Student: The target is an ArsC family transcriptional regulator from Opitutaceae: MSLKLYTYAKCSTCRNAAKWLRARGIDFAEYPIRETPPSVAELRQMLAAYGGELRRIFNTSGMDYRAQGLAQKLPAMSEADALALLTQNGNLVRRPFLIGEQSGPSGGPARPVRLIGFKEPEWAAALSA

The starting antibody Fv is: VH: EVQLQQSGAELVKPGASVKLSCTASGFTSTIPLLHWVKQRPEKGLEWIGRILRDRGKIKYDPKFQDKATITADTSSNTAYLQLSSLTSEDTAVYYCAGQEEEALGYWGQGTTLTVSS VL: DIQMTQSPASLSASVGETVTITCRASGNIDDDLAWYQQKQGKSPQLLVYNADILADGVPSRFSGSGSGTQYSLKINSLQPEDFGSYYCQHYFIFPRTFGGGTKLEIK

Co-folded model of the target and the binder:
Amino acid sequence: MSLKLYTYAKCSTCRNAAKWLRARGIDFAEYPIRETPPSVAELRQMLAAYGGELRRIFNTSGMDYRAQGLAQKLPAMSEADALALLTQNGNLVRRPFLIGEQSGPSGGPARPVRLIGFKEPEWAAALSA
Amino acid sequence: EVQLQQSGAELVKPGASVKLSCTASGFTSTIPLLHWVKQRPEKGLEWIGRILRDRGKIKYDPKFQDKATITADTSSNTAYLQLSSLTSEDTAVYYCAGQEEEALGYWGQGTTLTVSS
Amino acid sequence: DIQMTQSPASLSASVGETVTITCRASGNIDDDLAWYQQKQGKSPQLLVYNADILADGVPSRFSGSGSGTQYSLKINSLQPEDFGSYYCQHYFIFPRTFGGGTKLEIK
């Protein structure tokens, strides 16, 4: 099992997601999102899981997002440039950000996990203990 | 819980090098960021640096970047601190610490290094 | 680099007293501040992170406060086990500098 949870310590939703995972015995490695943002490959995988919509993986409510005018800039920005921004500034990445693979039930093949933002019903449907 | 087990005390001569180790065990999740901290009685705690173990990315305090080399072996869950060109200034207790909530939430027991001429 | 100035360097107090230890950062650290306790002969232990959040298992008589460049650790109703050294550390930018420490001794 190789799940990574990217979080921010000042984000209560991130702390709630981590507690939720632990209560269900789901193993993960916790990464501080500002210091260690997701890689370009991880960001691309998450973007694909959310229909290629860049705003879905950006922290659109954050000060850095608003200060850079990204709501206006993203529609004309290439995917490569947008992902580069996210790797350079983890405050721009929507969190909690859960990515990796989970072993299948009854020892079946590993399956991908691509979850961003903590929504308990969505996470419950996607994850197994 | 994460247990950080550090290598034993070292007595070394000036000019030598030493490699200290820190092995993570416990909890089912790994701690990706390990830090090294130096403590001399008169100087308190000094941050040496940290390593992002699975990617090998390292940050040092500039004061230590010519003295210390931080490495990790992910297959053994072990991080290392190598100290070169040892002097009496390097006599200290060295801690490894695991990052949680961006602070140092888990600490090893410390390794005493004595550099004696 | 951001330097942390911790005061006082030493403090004597009696069991039952309330004490406050302060840290001043040379620049804004945006609440990226931790407090550690170190008892003699032991490893440090995290008490507070994010300036005011208690680590798991830390008694409620400890509290952190502050913002910007000024931060404090308050210990209400001192217990015998609270004596030792206390350190602040910022983690806003690298290097993650510690304060000089405060030795809290029994009076």

Tutor: Every structure and binding outcome here is computed rather than measured.

Student: Numbering sequentially along each chain, with H: and L: for the binder's heavy and light chains, what do L:D32N and L:F94H do?

Tutor: They are predicted to weaken binding. CDR-L1 loses a negative charge and CDR-L3 gets a more polar ring, but neither design has a reliable placement on the target to explain the result.

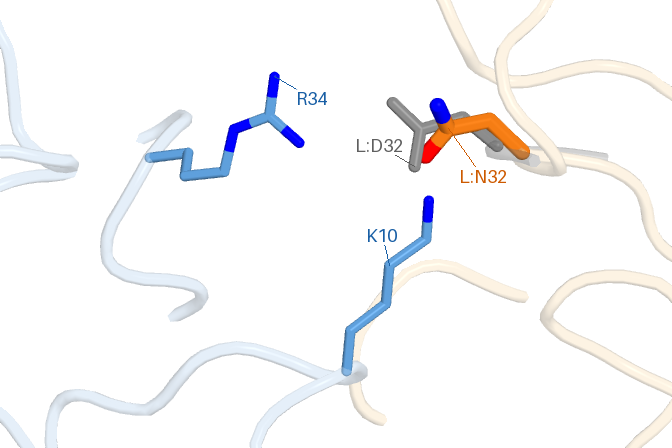
L:D32N near target Lys10 and Arg34, with the old side chain gray, the new one orange and target residues blue. Only one of the repeated predictions is pictured each time, with dashes for its possible hydrogen bonds; the text counts only contacts that most of the models share.

Student: What about H:D54E in CDR-H2?

Tutor: Predicted affinity decreases, so the start remains the running best. The acidic side chain grows by one carbon, but its contacts are unknown because the placement stays uncertain.

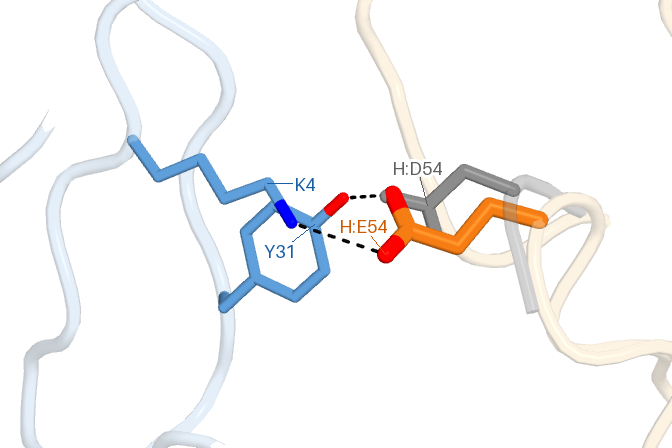
H:D54E with target Lys4 and Tyr31.

Student: And L:N50G in CDR-L2?

Tutor: Predicted binding is improved, making this the running best. The antibody now has a credible placement, although L:Gly50 makes no consistent target contact. Removing the side chain may relieve crowding or free the loop.

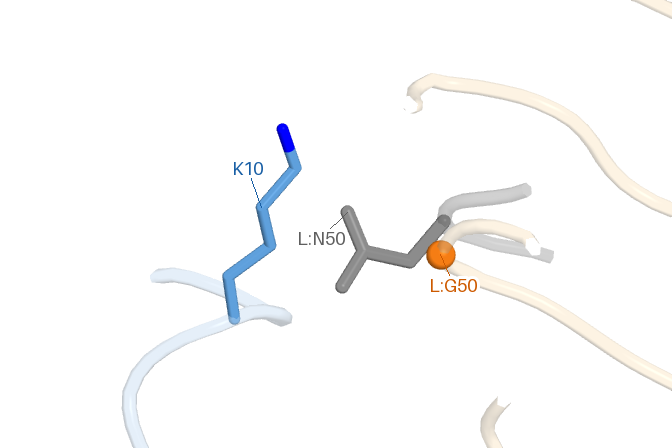
L:N50G beside target Lys10.

Student: On that background, how do H:P32A, H:L52P, L:D30N and L:F94I fare?

Tutor: The variant is predicted to bind much worse. In the running best, H:Pro32 rests against target Ala29 and Tyr31, and H:Leu52 against target Tyr31 and Thr36, while the light-chain pair only graze the target. No dependable placement survives, perhaps because moving prolines around reshapes the heavy-chain loops.

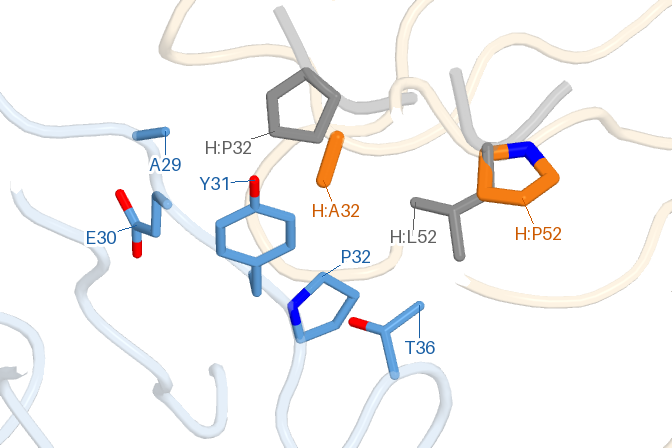
H:P32A and H:L52P with target Ala29, Tyr31 and Thr36.

Student: What of H:T28V with H:L33Y, both in CDR-H1?

Tutor: Predicted binding is sharply reduced. H:Thr28 normally lies against target Asp27 and H:Leu33 against target Pro32, but the variant cannot be placed with confidence. Tyrosine may fit poorly in the leucine's space, though neither replacement is isolated.

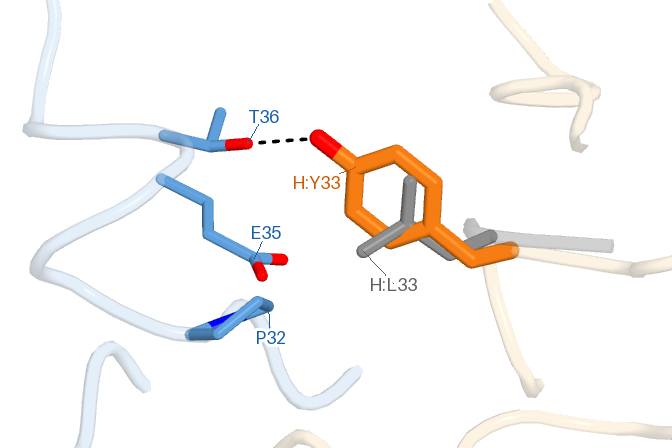
H:L33Y with target Pro32, Glu35 and Thr36.

Student: And H:P32A with H:L33H?

Tutor: This pair is far inferior by the score, and its position is unresolved. It alters neighbours that together cover target Ala29, Tyr31 and Pro32, suggesting that this strand prefers their original nonpolar shapes.

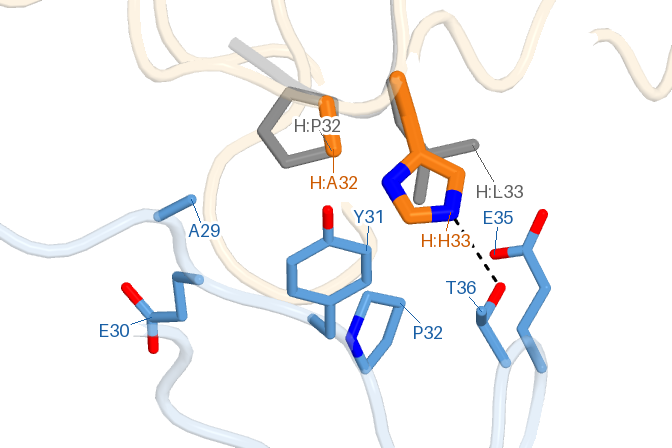
H:L33H and H:P32A with target Ala29, Tyr31 and Pro32.

Student: What happens with H:R55I and L:D32E?

Tutor: Predicted affinity decreases steeply. Beforehand, H:Arg55 hydrogen-bonds to target Tyr6 and the backbone of target Pro37, while L:Asp32 forms a salt bridge with target Arg34. Afterwards, the placement is uncertain. Isoleucine's side chain cannot make those hydrogen bonds, and glutamate may overreach the bridge.

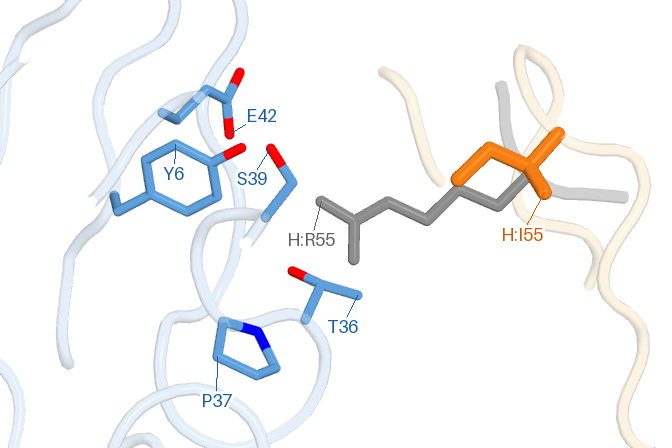
H:R55I, laid onto the earlier design's pose, with target Tyr6 and Pro37.

Student: How about H:P32A, H:R55K, L:D32E and L:I93K?

Tutor: They are predicted to weaken binding greatly, leaving no trustworthy pose. L:Ile93 has no regular contact to lose, but the other replacements affect the strand packing, the arginine's hydrogen bonds and the bridge to target Arg34. Any of them could contribute.

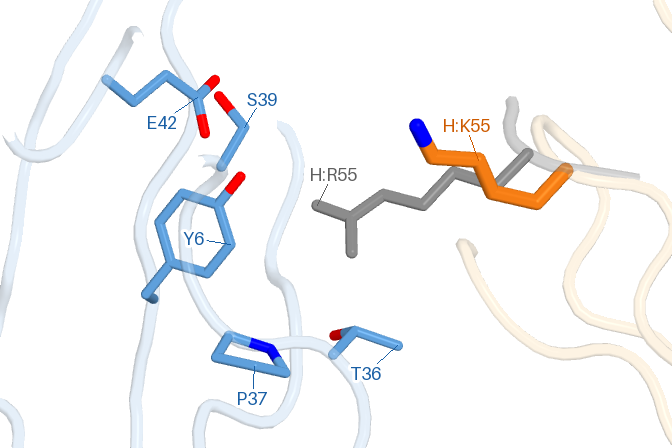
H:R55K with target Tyr6 and Pro37.

Student: What does L:F94S do alone?

Tutor: Predicted binding is essentially unchanged, and the replacement is not kept. L:Phe94 only brushes target Glu35, and serine makes no lasting contact, so the ring seems dispensable. Elsewhere, H:Phe27 gains contact with target Arg22, while H:Arg55 loses its bond to target Pro37.

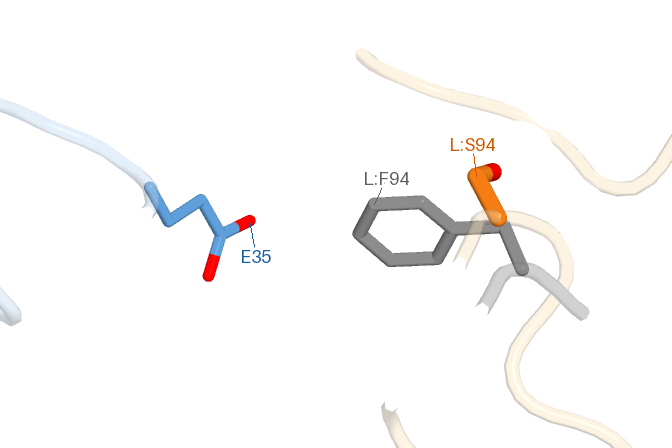
L:F94S beside target Glu35.

Student: And H:R50Y with H:E102W?

Tutor: That variant is predicted to bind far worse. H:Arg50 normally pairs with target Glu35, while H:Glu102 in CDR-H3 pairs with target Arg34 and leans on target Tyr8. Neutral aromatics cannot replace either salt bridge, which may be why a clear placement disappears.

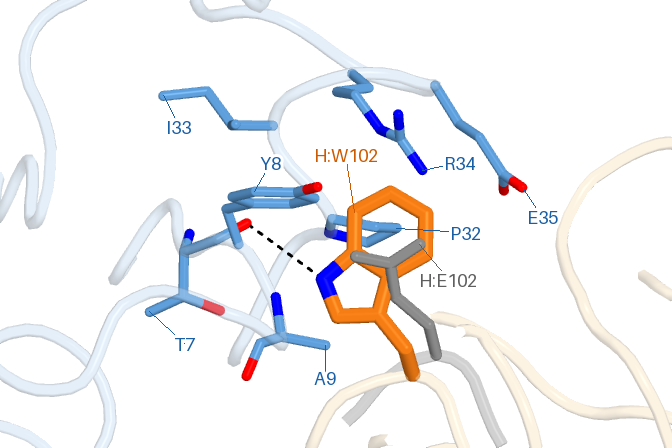
H:E102W with target Tyr8, Ala9 and Arg34.

Student: What about L:D32E with L:F92D?

Tutor: Predicted binding is reduced, and the pose becomes doubtful. L:Phe92 has no stable target contact, whereas L:Asp32 bridges to target Arg34. Every variant containing L:D32E loses ground, hinting that length matters, but it never appears alone.

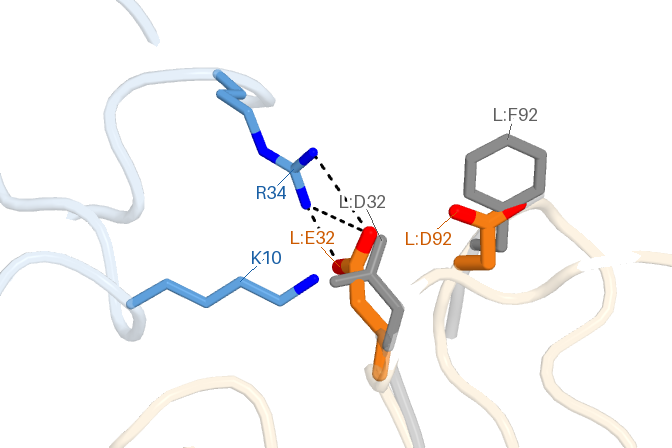
L:D32E and L:F92D with target Lys10 and Arg34.

Student: How do H:D54E and H:R55N do together?

Tutor: They are predicted to strengthen binding, and both join L:N50G in the running best. Like the aspartate, H:Glu54 forms a salt bridge with target Lys4 and both hydrogen-bonds to and lies against target Tyr31. H:Asn55 gives up the arginine's hydrogen bonds, so those appear unnecessary, and H:Pro32 gains contact with target Glu30. Since H:D54E alone is unfavourable in the starting design, context seems to matter, and neither replacement can take sole credit.

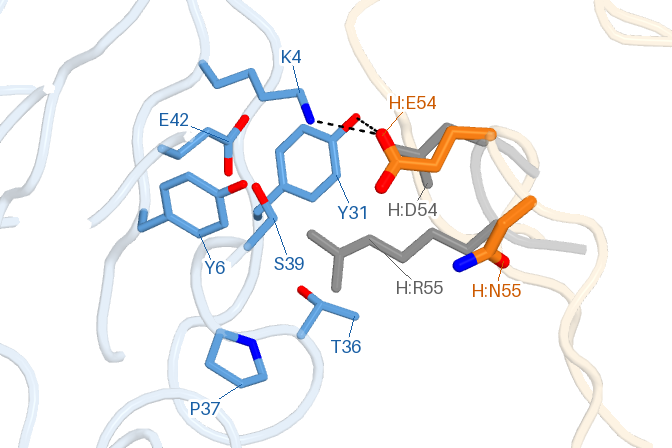
H:D54E and H:R55N with target Lys4, Tyr6, Tyr31 and Pro37.

Student: What comes of H:T30V, L:G50T, L:I53R and L:F94W?

Tutor: Predicted affinity decreases greatly. L:Ile53 normally nestles against target Lys10 and Arg15, and arginine instead puts a positive charge beside that Arg15, making repulsion plausible. L:Thr50 presses against target Lys10, H:Val30 remains marginal, and L:Trp94 keeps contact with target Glu35. New contacts, including salt bridges to target Lys10, accompany lost heavy-chain packing against target Tyr8, Ala9 and Glu30.

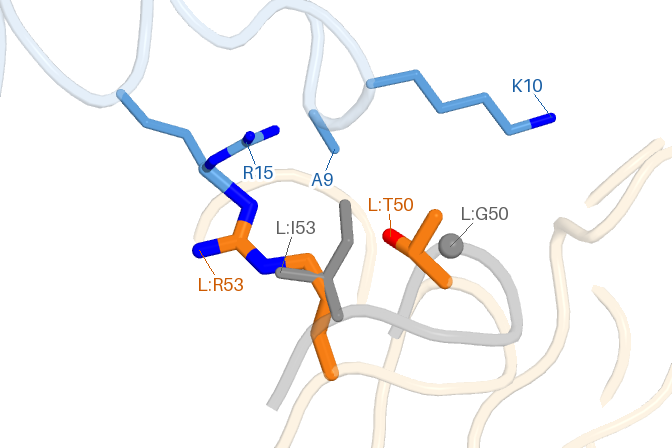
L:I53R and L:G50T with target Ala9, Lys10 and Arg15.

Student: And H:Q99E with L:D30N?

Tutor: The pair is inferior by the score. H:Gln99 hydrogen-bonds to target Glu35, and glutamate turns that donor into a neighbouring negative charge, probably a repulsive one. L:Asn30 also loses a backbone hydrogen bond to target Lys10, and H:Glu102 comes away from target Tyr8.

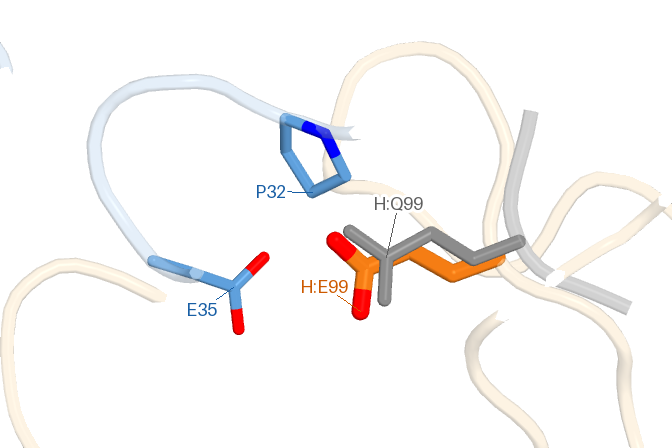
H:Q99E with target Pro32 and Glu35.

Student: What about H:T30F, H:N55K, L:D30N and L:Y91S?

Tutor: Predicted affinity increases, and all four enter the running best. Their own contacts explain little: H:Phe30 skims target Ala29, H:Lys55 stays unengaged, L:Asn30 drops the bond to target Lys10, and L:Ser91 loses a faint touch on target Arg34. However, target Lys10 gains a hydrogen bond with the L:Gly50 backbone and a salt bridge with L:Asp52. This closer engagement of CDR-L2 may outweigh the losses, which include the contact between H:Glu102 and target Tyr8.

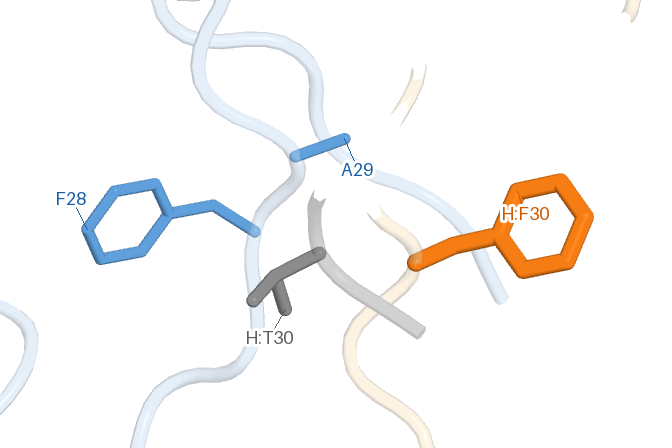
H:T30F with target Phe28 and Ala29.

Student: How do H:Q99D and L:D52S fare?

Tutor: Predicted binding is about the same, so neither is kept. The antibody sits differently: H:Asp99 bridges to target Lys10 instead of bonding to target Glu35, and L:Ser52 loses its bridge to that lysine. One acid may be compensating for the other.

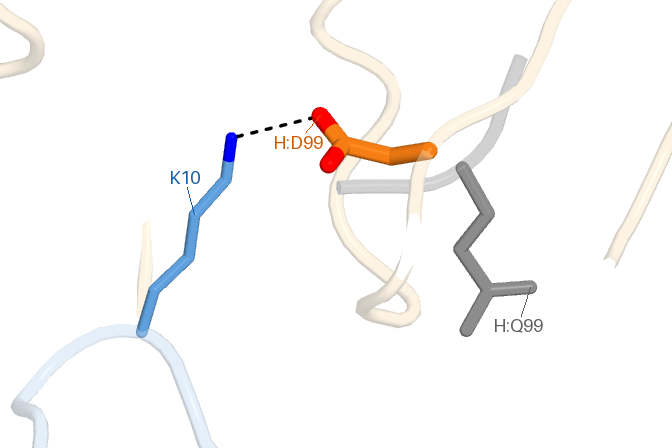
H:Q99D with target Lys10, the old binder laid onto the new pose.

Student: And H:E100Y with H:E101A in CDR-H3?

Tutor: This variant is predicted to bind better and becomes the running best. H:Glu101 touches target Ala9 but holds its charge near target Glu30, whereas alanine keeps the contact without the charge. H:Tyr100 just reaches target Arg22, where the glutamate has no steady partner. Relief of repulsion is a likely explanation, though the two replacements are not separated.

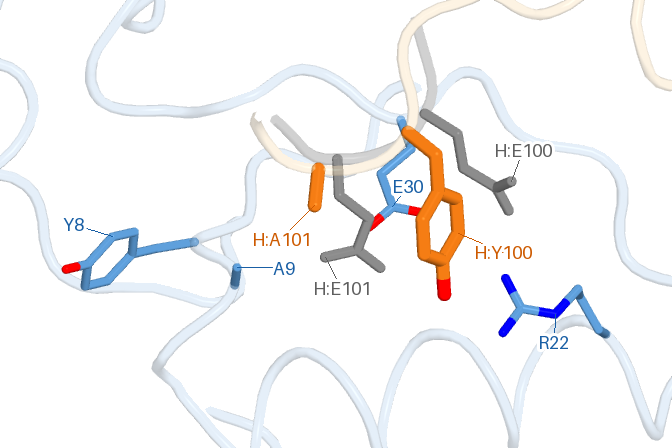
H:E101A and H:E100Y with target Ala9, Arg22 and Glu30.

Student: Which design is best overall?

Tutor: That one, which is predicted to bind far better than the start and has a confidently modelled interface. It carries H:T30F, H:D54E, H:R55K, H:E100Y, H:E101A, L:D30N, L:N50G and L:Y91S: VH: EVQLQQSGAELVKPGASVKLSCTASGFTSFIPLLHWVKQRPEKGLEWIGRILREKGKIKYDPKFQDKATITADTSSNTAYLQLSSLTSEDTAVYYCAGQYAEALGYWGQGTTLTVSS VL: DIQMTQSPASLSASVGETVTITCRASGNINDDLAWYQQKQGKSPQLLVYGADILADGVPSRFSGSGSGTQYSLKINSLQPEDFGSYYCQHSFIFPRTFGGGTKLEIK

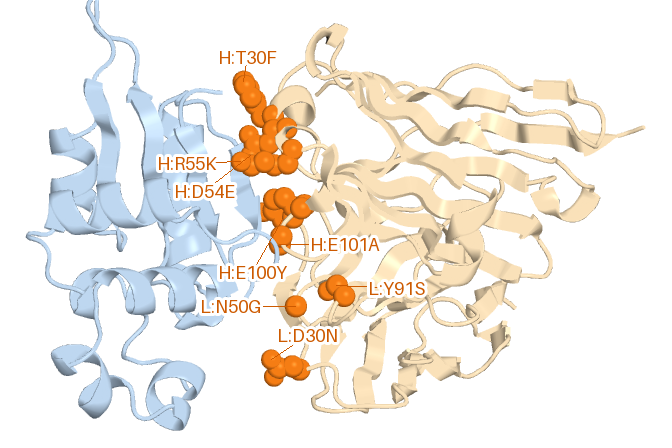
The final complex, with the target pale blue, the binder pale orange and side chains that differ from the start as orange spheres.

Student: What does this target want from a binder?

Tutor: The predictions favor matching its charges locally. Target Arg34 takes H:Glu102 and L:Asp32, target Lys10 takes L:Asp31 and L:Asp52, and target Lys4 takes H:Glu54. Target Glu35 is met by the positive H:Arg50 and L:Arg96 and by a neutral donor, H:Gln99.

They also favor nonpolar side chains along the target's stretch from Asp27 to Thr36, supplied by H:Phe30, H:Pro32, H:Leu33 and H:Leu52. Uncharged H:Ala101, L:Tyr49 and L:Ile53 surround target Ala9, and the tiny L:Gly50 offers its backbone to target Lys10.

The warnings come from combined replacements, so they are less certain. The predictions favor keeping acids away from target Glu30 and Glu35, and positive charge away from target Arg15. They also discourage reshaping H:Pro32 or H:Leu33, lengthening L:Asp32, and trading the salt bridges of H:Arg50 and H:Glu102 for aromatic bulk.